The target is putative cysteine-rich repeat secretory protein 14 (CRRSP14) from Arabidopsis thaliana.

Target sequence: LNMNNPYLYHKCSANQGEYKLGSLYKKSLDSGIQQLSKDNEVFRGGFVYMDHTDPNGTLRVYITFQCRGDIYGSHCRSCFATARAELFKRCPRDKAAIIWYDQCFLEFSSISTGGKINYDDNICIDTARARPNAKTHTGDDSVLEFLRLFENLTNIAVTKRNNFVKDVEKPALYAAGEKRFGNKKIYVMVQCTHDLTPRACVECVNHNVRQFQDCYEDKPVGLKKGARVLGRSCNFRFERYPFVNAKTSPNYLKF

Starting nanobody, numbered sequentially along the chain: QVQLQESGGGLVQAGGSLRLSCTTSGFTFSHYAMSWFRQAPGEEREFVGAISWSGQNTDYADSVKGRFTISRDNAKNTFYLQMNSLKTEDTAVYYCAADRYYYFYYQSSRYDYWGQGTQVTVSS

The two are predicted to dock like this:
Amino acid sequence: LNMNNPYLYHKCSANQGEYKLGSLYKKSLDSGIQQLSKDNEVFRGGFVYMDHTDPNGTLRVYITFQCRGDIYGSHCRSCFATARAELFKRCPRDKAAIIWYDQCFLEFSSISTGGKINYDDNICIDTARARPNAKTHTGDDSVLEFLRLFENLTNIAVTKRNNFVKDVEKPALYAAGEKRFGNKKIYVMVQCTHDLTPRACVECVNHNVRQFQDCYEDKPVGLKKGARVLGRSCNFRFERYPFVNAKTSPNYLKF
Amino acid sequence: QVQLQESGGGLVQAGGSLRLSCTTSGFTFSHYAMSWFRQAPGEEREFVGAISWSGQNTDYADSVKGRFTISRDNAKNTFYLQMNSLKTEDTAVYYCAADRYYYFYYQSSRYDYWGQGTQVTVSS
């Protein structure tokens, strides 16, 4: 089982402007990040969206953090610490920025983002950049089997509670599973940021699947290699090897 | 050329039933999610219900849940809306829509292909 936490991508959003080091904005951002780092409920649940303001109430910073749906506690906290350090290193002056790691993402913004799908910056990662083999016309039935698993996982994500987090009625907005195809398996995960409604999560995931197909030059989903689409509000991944911890994945599905 | 065409609209008394059809051509129907929207005068298009490409998943607007049923017949390239227990509030032009890929959306702006619409009028 792959437990490492590689860097995937980051974006410094120039469209919200820059702040000066030592500025009130930077102080507010640092204070918000520090407040987040001390909140054990964030790492137990694996998600937070918060707004934070300077003492005078004149500047607002919005912070989103989420761990992958199978990552909780100390592993989630470790990913946060890594993401925090690297995000400020890579985007030292931008008022808005995001960084994705294999096990979490961290984002801040000067504009409210909670509860809304953000369609910006959908990124095809790793094997999504690999060119498909020229034999997509053979084995296209595996594409439909992959899509059927993906659809089932989406339905689980938006209908089933997280069975590892007590007293939360909202659906997990995460699902992972595996399906056997002959002598091989495919492994799939979907996740939305936990501030979305179930219907918004469906919208986001459908957008992700469409972007994945575009990344592969109009080839159907189900390329022979894995693929991954990162979005600001949702992501999905499939691989030919396990990449989540099935024992800590809520509602894990085996076909 | 992709074409969607609705049929089955008309005038019906409150409490009555209608069945709308959306016939399609110019694409591989079994690979597309399909949705119904409706639009009353002066209003934006409102989601009515949808069915995924596989037929495994459906969803409906709260205002029609329990009264409307969506189905598809992939052999006939046709998508249906059965409307029962109609109310005057259901009066609108009904549109079928297709997204090019697999799973449906709730926002009308996400759909690439639209029919011309069929009028449903529910009298009291």

All structures and changes in binding described here were predicted, not measured.

The first candidate changed the nanobody's histidine 31 to threonine in CDR1 and arginine 100 to histidine in CDR3. It was predicted to bind about as well as the start, which remained the parent sequence. The starting nanobody could not be placed reliably on the target, and neither new residue found a steady contact.

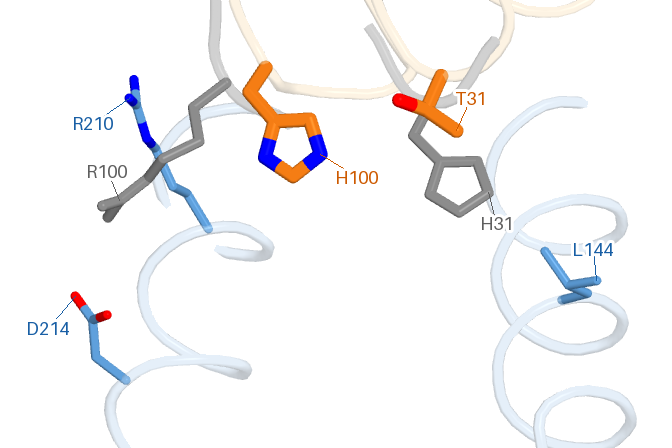
Histidine 31 to threonine and arginine 100 to histidine, with old side chains gray, new ones orange, and target Leu144, Arg210 and Asp214 blue. In every panel, a dashed line is a polar contact in that particular model; a bond that most other predictions lack is treated as absent in the text.

Next came histidine 31 to phenylalanine with tryptophan 53 to tyrosine in CDR2. The predicted call: reduced binding. Neither parent nor candidate had a dependable pose, so contacts could not explain the drop.

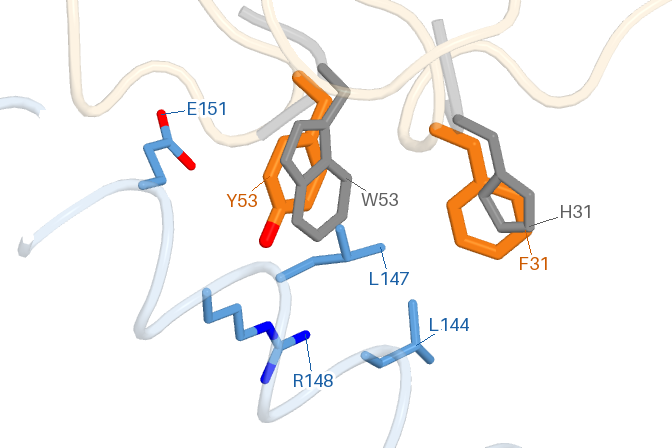
Histidine 31 to phenylalanine and tryptophan 53 to tyrosine, with target Leu144, Leu147, Arg148 and Glu151.

In CDR3, the computed outcome of tyrosine 101 to threonine, phenylalanine 104 to histidine and arginine 110 to alanine was a loss of binding. The placement stayed uncertain, and no single change could be blamed.

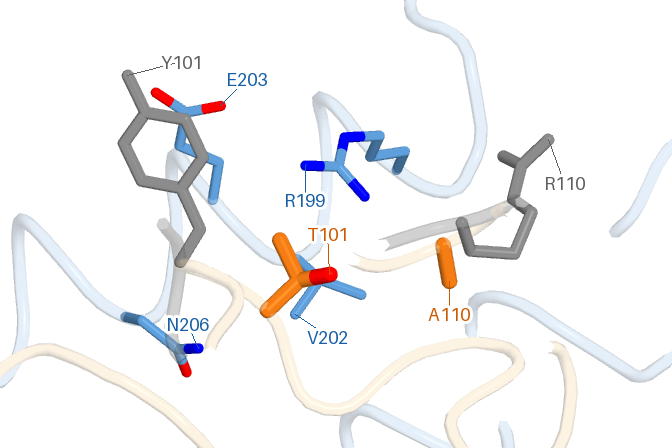
Tyrosine 101 to threonine and arginine 110 to alanine, the parent overlaid on the new pose, with target Arg199, Val202, Glu203 and Asn206.

Modelling suggested that histidine 31 to tyrosine, glutamine 56 to glutamate and glutamine 107 to histidine together enhanced recognition of the target. With a change in each CDR, the nanobody now had a credible pose. Its Tyr31 rested against target Leu144, Glu56 grazed target Glu151 and Asn152, and His107 made a backbone hydrogen bond to target Glu203. The credit could not be divided, and all three changes entered the parent sequence.

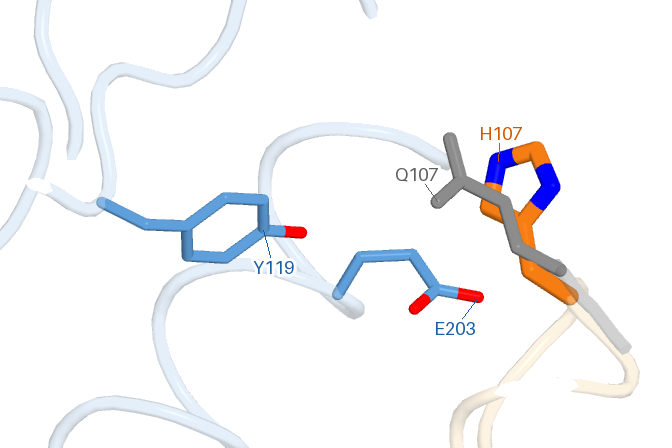
Glutamine 107 to histidine, with target Tyr119 and Glu203.

A candidate combining glutamate 56 to glutamine with phenylalanine 104 to tryptophan was predicted to bind far more weakly than this new parent. Phe104 had made a backbone hydrogen bond to target Asn206, and now the whole pose became doubtful. A larger ring may have crowded that spot, but the lost charge at binder position 56 could also have mattered.

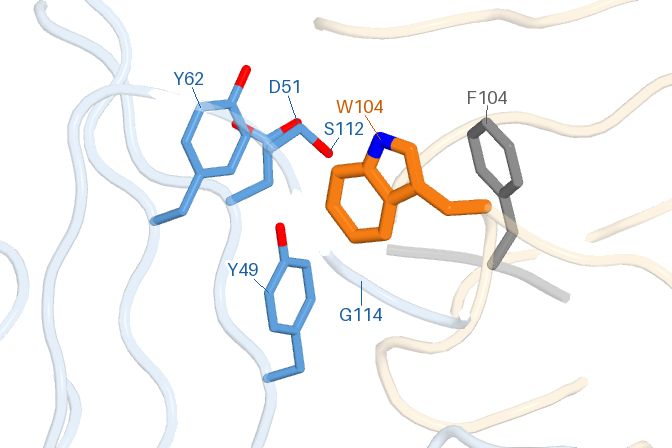
Phenylalanine 104 to tryptophan, the parent overlaid on the new pose, with target Tyr49, Asp51 and Tyr62.

For glutamate 56 to glutamine with tyrosine 106 to histidine in CDR3, the prediction was sharply reduced binding. Tyr106 had lain against target Arg199, Val202 and Glu203, with a backbone hydrogen bond to the last. The candidate had no reliable placement. Histidine's smaller ring might cover that patch poorly, though its effect was not isolated.

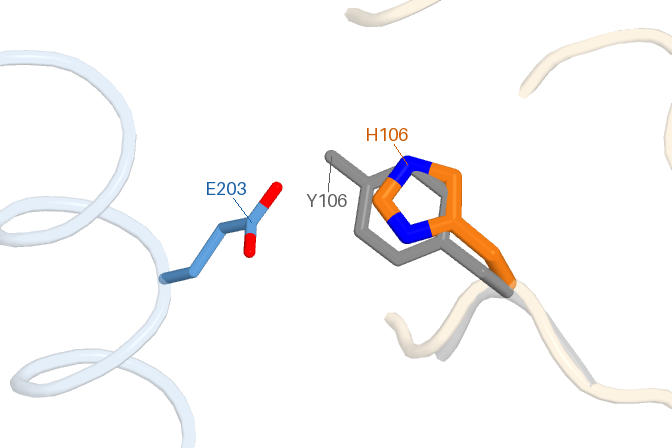
Tyrosine 106 to histidine, the parent overlaid on the new pose, with target Glu203.

The modelled outcome of glutamate 56 to glutamine plus aspartate 59 to asparagine was a large loss of binding. Asp59 had formed a salt bridge with target Arg199, and with both CDR2 charges neutralized the pose was again uncertain. This candidate and the previous two all gave up Glu56, hinting that it mattered more than its light contacts implied, but it was never changed alone.

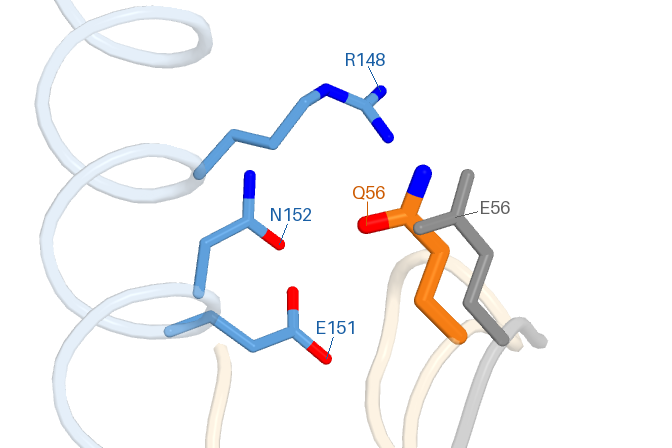
Glutamate 56 to glutamine, with target Arg148, Glu151 and Asn152.

The model suggested that tyrosine 105 to serine, in CDR3, left recognition about the same, so the parent sequence stood. Tyr105 had leaned on target Glu203 and Asn206 and hydrogen bonded to the backbone of Asn206 and His207. Serine instead hydrogen bonded to Glu203.

Elsewhere, binder Tyr102 traded target Leu147 and Val209 for Asn206 and Arg210, and binder His107 lost its backbone bond. These gains and losses may have cancelled out.

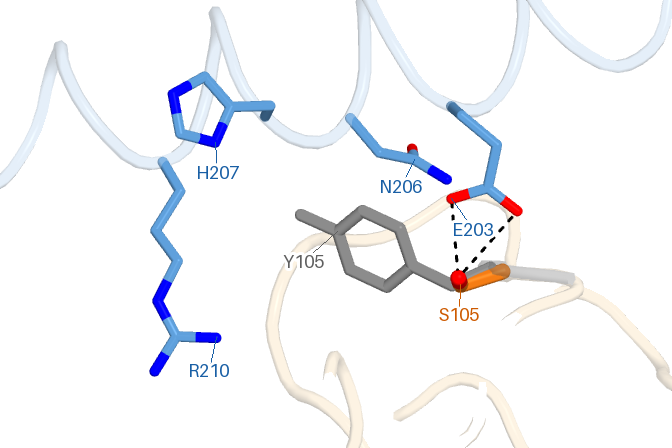
Tyrosine 105 to serine, with target Glu203, Asn206, His207 and Arg210.

With tyrosine 105 to tryptophan, the candidate was expected to bind tighter than the parent sequence, and the change was kept. Tryptophan gave up tyrosine's hydrogen bonds but spread across target Glu203, Asn206, His207 and Arg210. Since serine had been tolerated, broad coverage here looked like a bonus more than a requirement.

Binder Asn57 also gained a hydrogen bond to target Asn155, and binder Arg110 swapped its contact with target Tyr119 for a salt bridge to Glu203. The bridge from binder Asp112 to target Arg210 was lost.

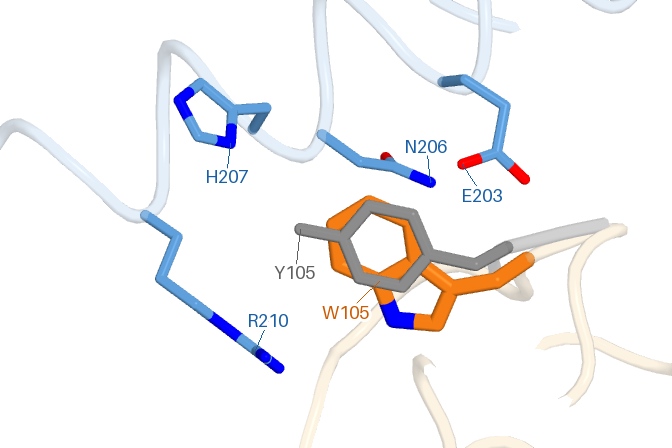
Tyrosine 105 to tryptophan, with target Glu203, Asn206, His207 and Arg210.

Then came serine 54 to asparagine in CDR2. The predicted call: greatly reduced binding. Ser54 had hydrogen bonded to target Glu151, whereas the candidate had no trustworthy pose. A short hydroxyl side chain probably met that carboxylate in a way the longer amide could not.

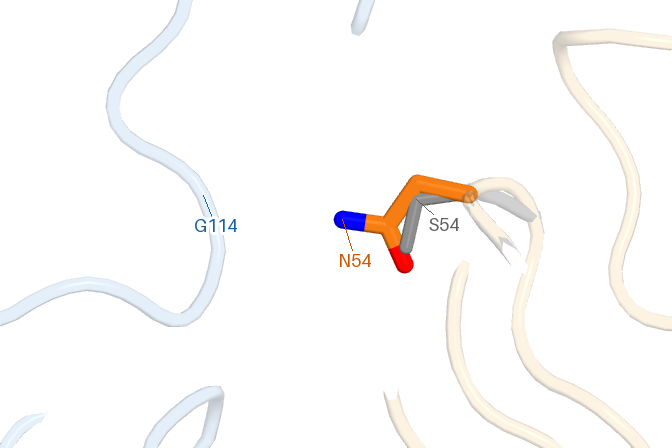
Serine 54 to asparagine, the parent overlaid on the new pose, with target Gly114.

The computed result of tyrosine 106 to tryptophan was a steep loss of binding. Tyrosine had sat against target Arg199 and Val202 with its backbone bond to Glu203, but with tryptophan the nanobody could not be placed with confidence. The bulk that helped one position earlier apparently did not fit here.

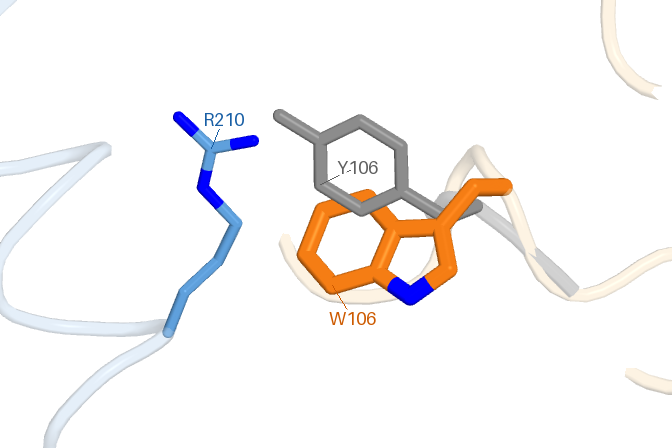
Tyrosine 106 to tryptophan, the parent overlaid on the new pose, with target Arg210.

Modelling indicated that tyrosine 101 to serine greatly enhanced recognition, and this candidate became the parent sequence. Tyr101 had only brushed target Arg210, while Ser101 hydrogen bonded to target Asn206. Its neighbor Tyr102 gained contact with target Thr154 and Asn206, including a hydrogen bond to Thr154.

Removing an underused ring may have let CDR3 settle against the target's helices. Threonine, also small, had appeared here in a poorer candidate, but on a different parent and alongside two other changes.

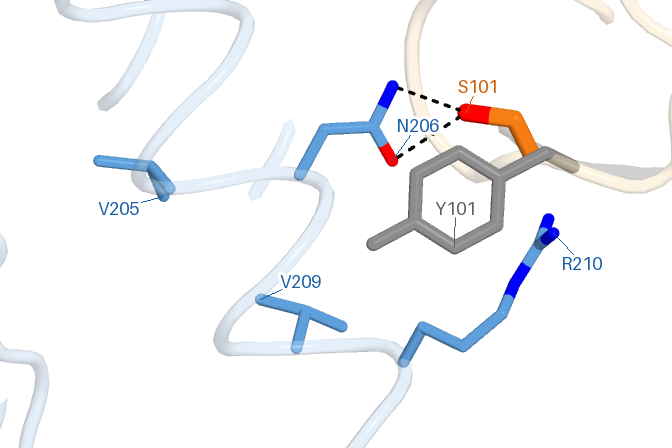
Tyrosine 101 to serine, with target Val205, Asn206, Val209 and Arg210.

The tyrosine 106 to aspartate candidate was predicted to bind far more weakly than its parent. Tyrosine's contacts with target Arg199, Val202 and Glu203 gave way to an unresolved pose. Aspartate offers little surface to a valine and may have been repelled by Glu203. Taken with histidine and tryptophan, this suggested a site suited to tyrosine's particular shape.

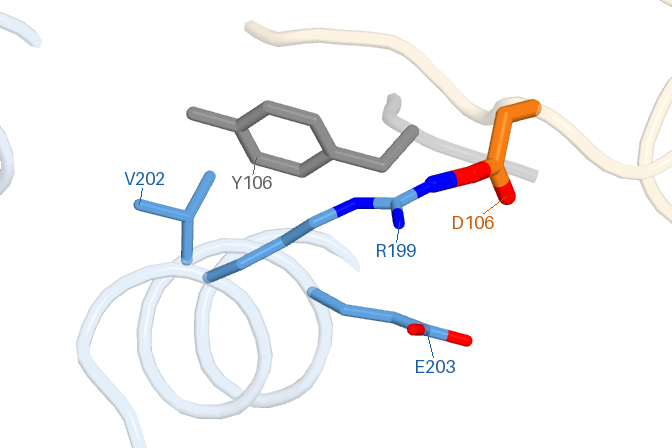
Tyrosine 106 to aspartate, with target Arg199, Val202 and Glu203.

For tyrosine 102 to valine with tyrosine 103 to histidine, both in CDR3, the prediction was reduced binding, and neither was kept. Val102 still touched target Glu151 and Val209 and added Leu147 and a backbone bond to Asn206, but lost Phe150 and Thr154. His103 gave up tyrosine's hydrogen bond to target Asn155 and made others to Thr154 and Asn206.

Binder Trp53 and Asn57 also stopped resting on target Arg148 and Asn155, respectively. New polar contacts, including salt bridges from binder Arg100 to target Asp214 and Glu217, apparently did not make up for the lost packing.

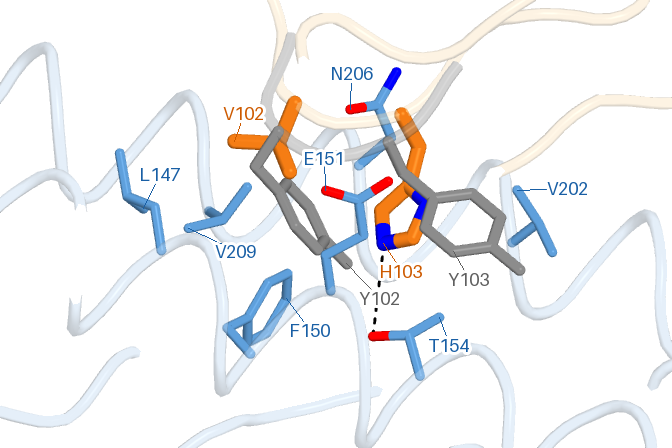
Tyrosine 102 to valine and tyrosine 103 to histidine, with target Leu147, Phe150, Glu151, Thr154, Val202, Asn206 and Val209.

The best design in the series carried histidine 31 to tyrosine, glutamine 56 to glutamate, tyrosine 101 to serine, tyrosine 105 to tryptophan and glutamine 107 to histidine. It had a confidently modelled interface and was predicted to bind far better than the start.

Its sequence: QVQLQESGGGLVQAGGSLRLSCTTSGFTFSYYAMSWFRQAPGEEREFVGAISWSGENTDYADSVKGRFTISRDNAKNTFYLQMNSLKTEDTAVYYCAADRSYYFWYHSSRYDYWGQGTQVTVSS

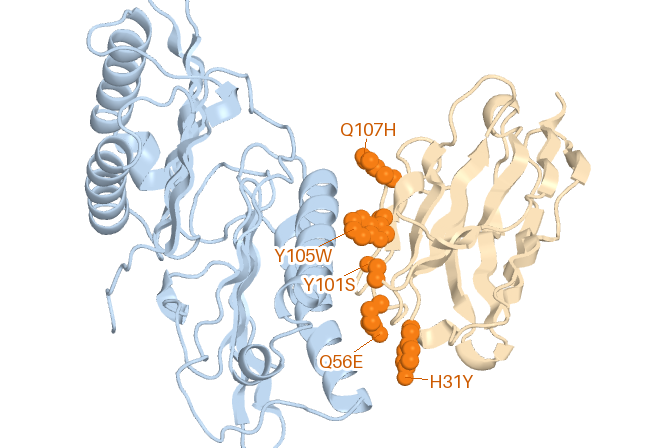
The whole final complex, with the target pale blue, the nanobody pale orange and side chains that differ from the start as orange spheres.

For this target, the predictions favored a binder that covered two helical stretches, Leu144 to Val158 and Arg199 to Arg210. Aromatic CDR3 residues carried much of the interface: Tyr102 and Tyr103 spanned both stretches, Trp105 covered target Glu203, Asn206 and His207, and Tyr106 fitted against target Arg199, Val202 and Glu203. Beside them, a small serine was preferred at binder position 101, where it bonded to target Asn206.

Around that core, the favored design laid Tyr31 and Trp53 on target Leu144 and offered hydrogen bonds to target Glu151 from Ser52, Trp53, Ser54 and Asn57. It also matched charges, pairing binder Glu56, Asp59 and Asp99 with target Arg148, Arg199 and Arg210, respectively, and binder Arg110 with target Glu203. On the binder, the predictions argued against replacing Tyr106, lengthening Ser54 to asparagine or shrinking Tyr102 and Tyr103 together, and, less certainly, against neutralizing the acidic residues of CDR2.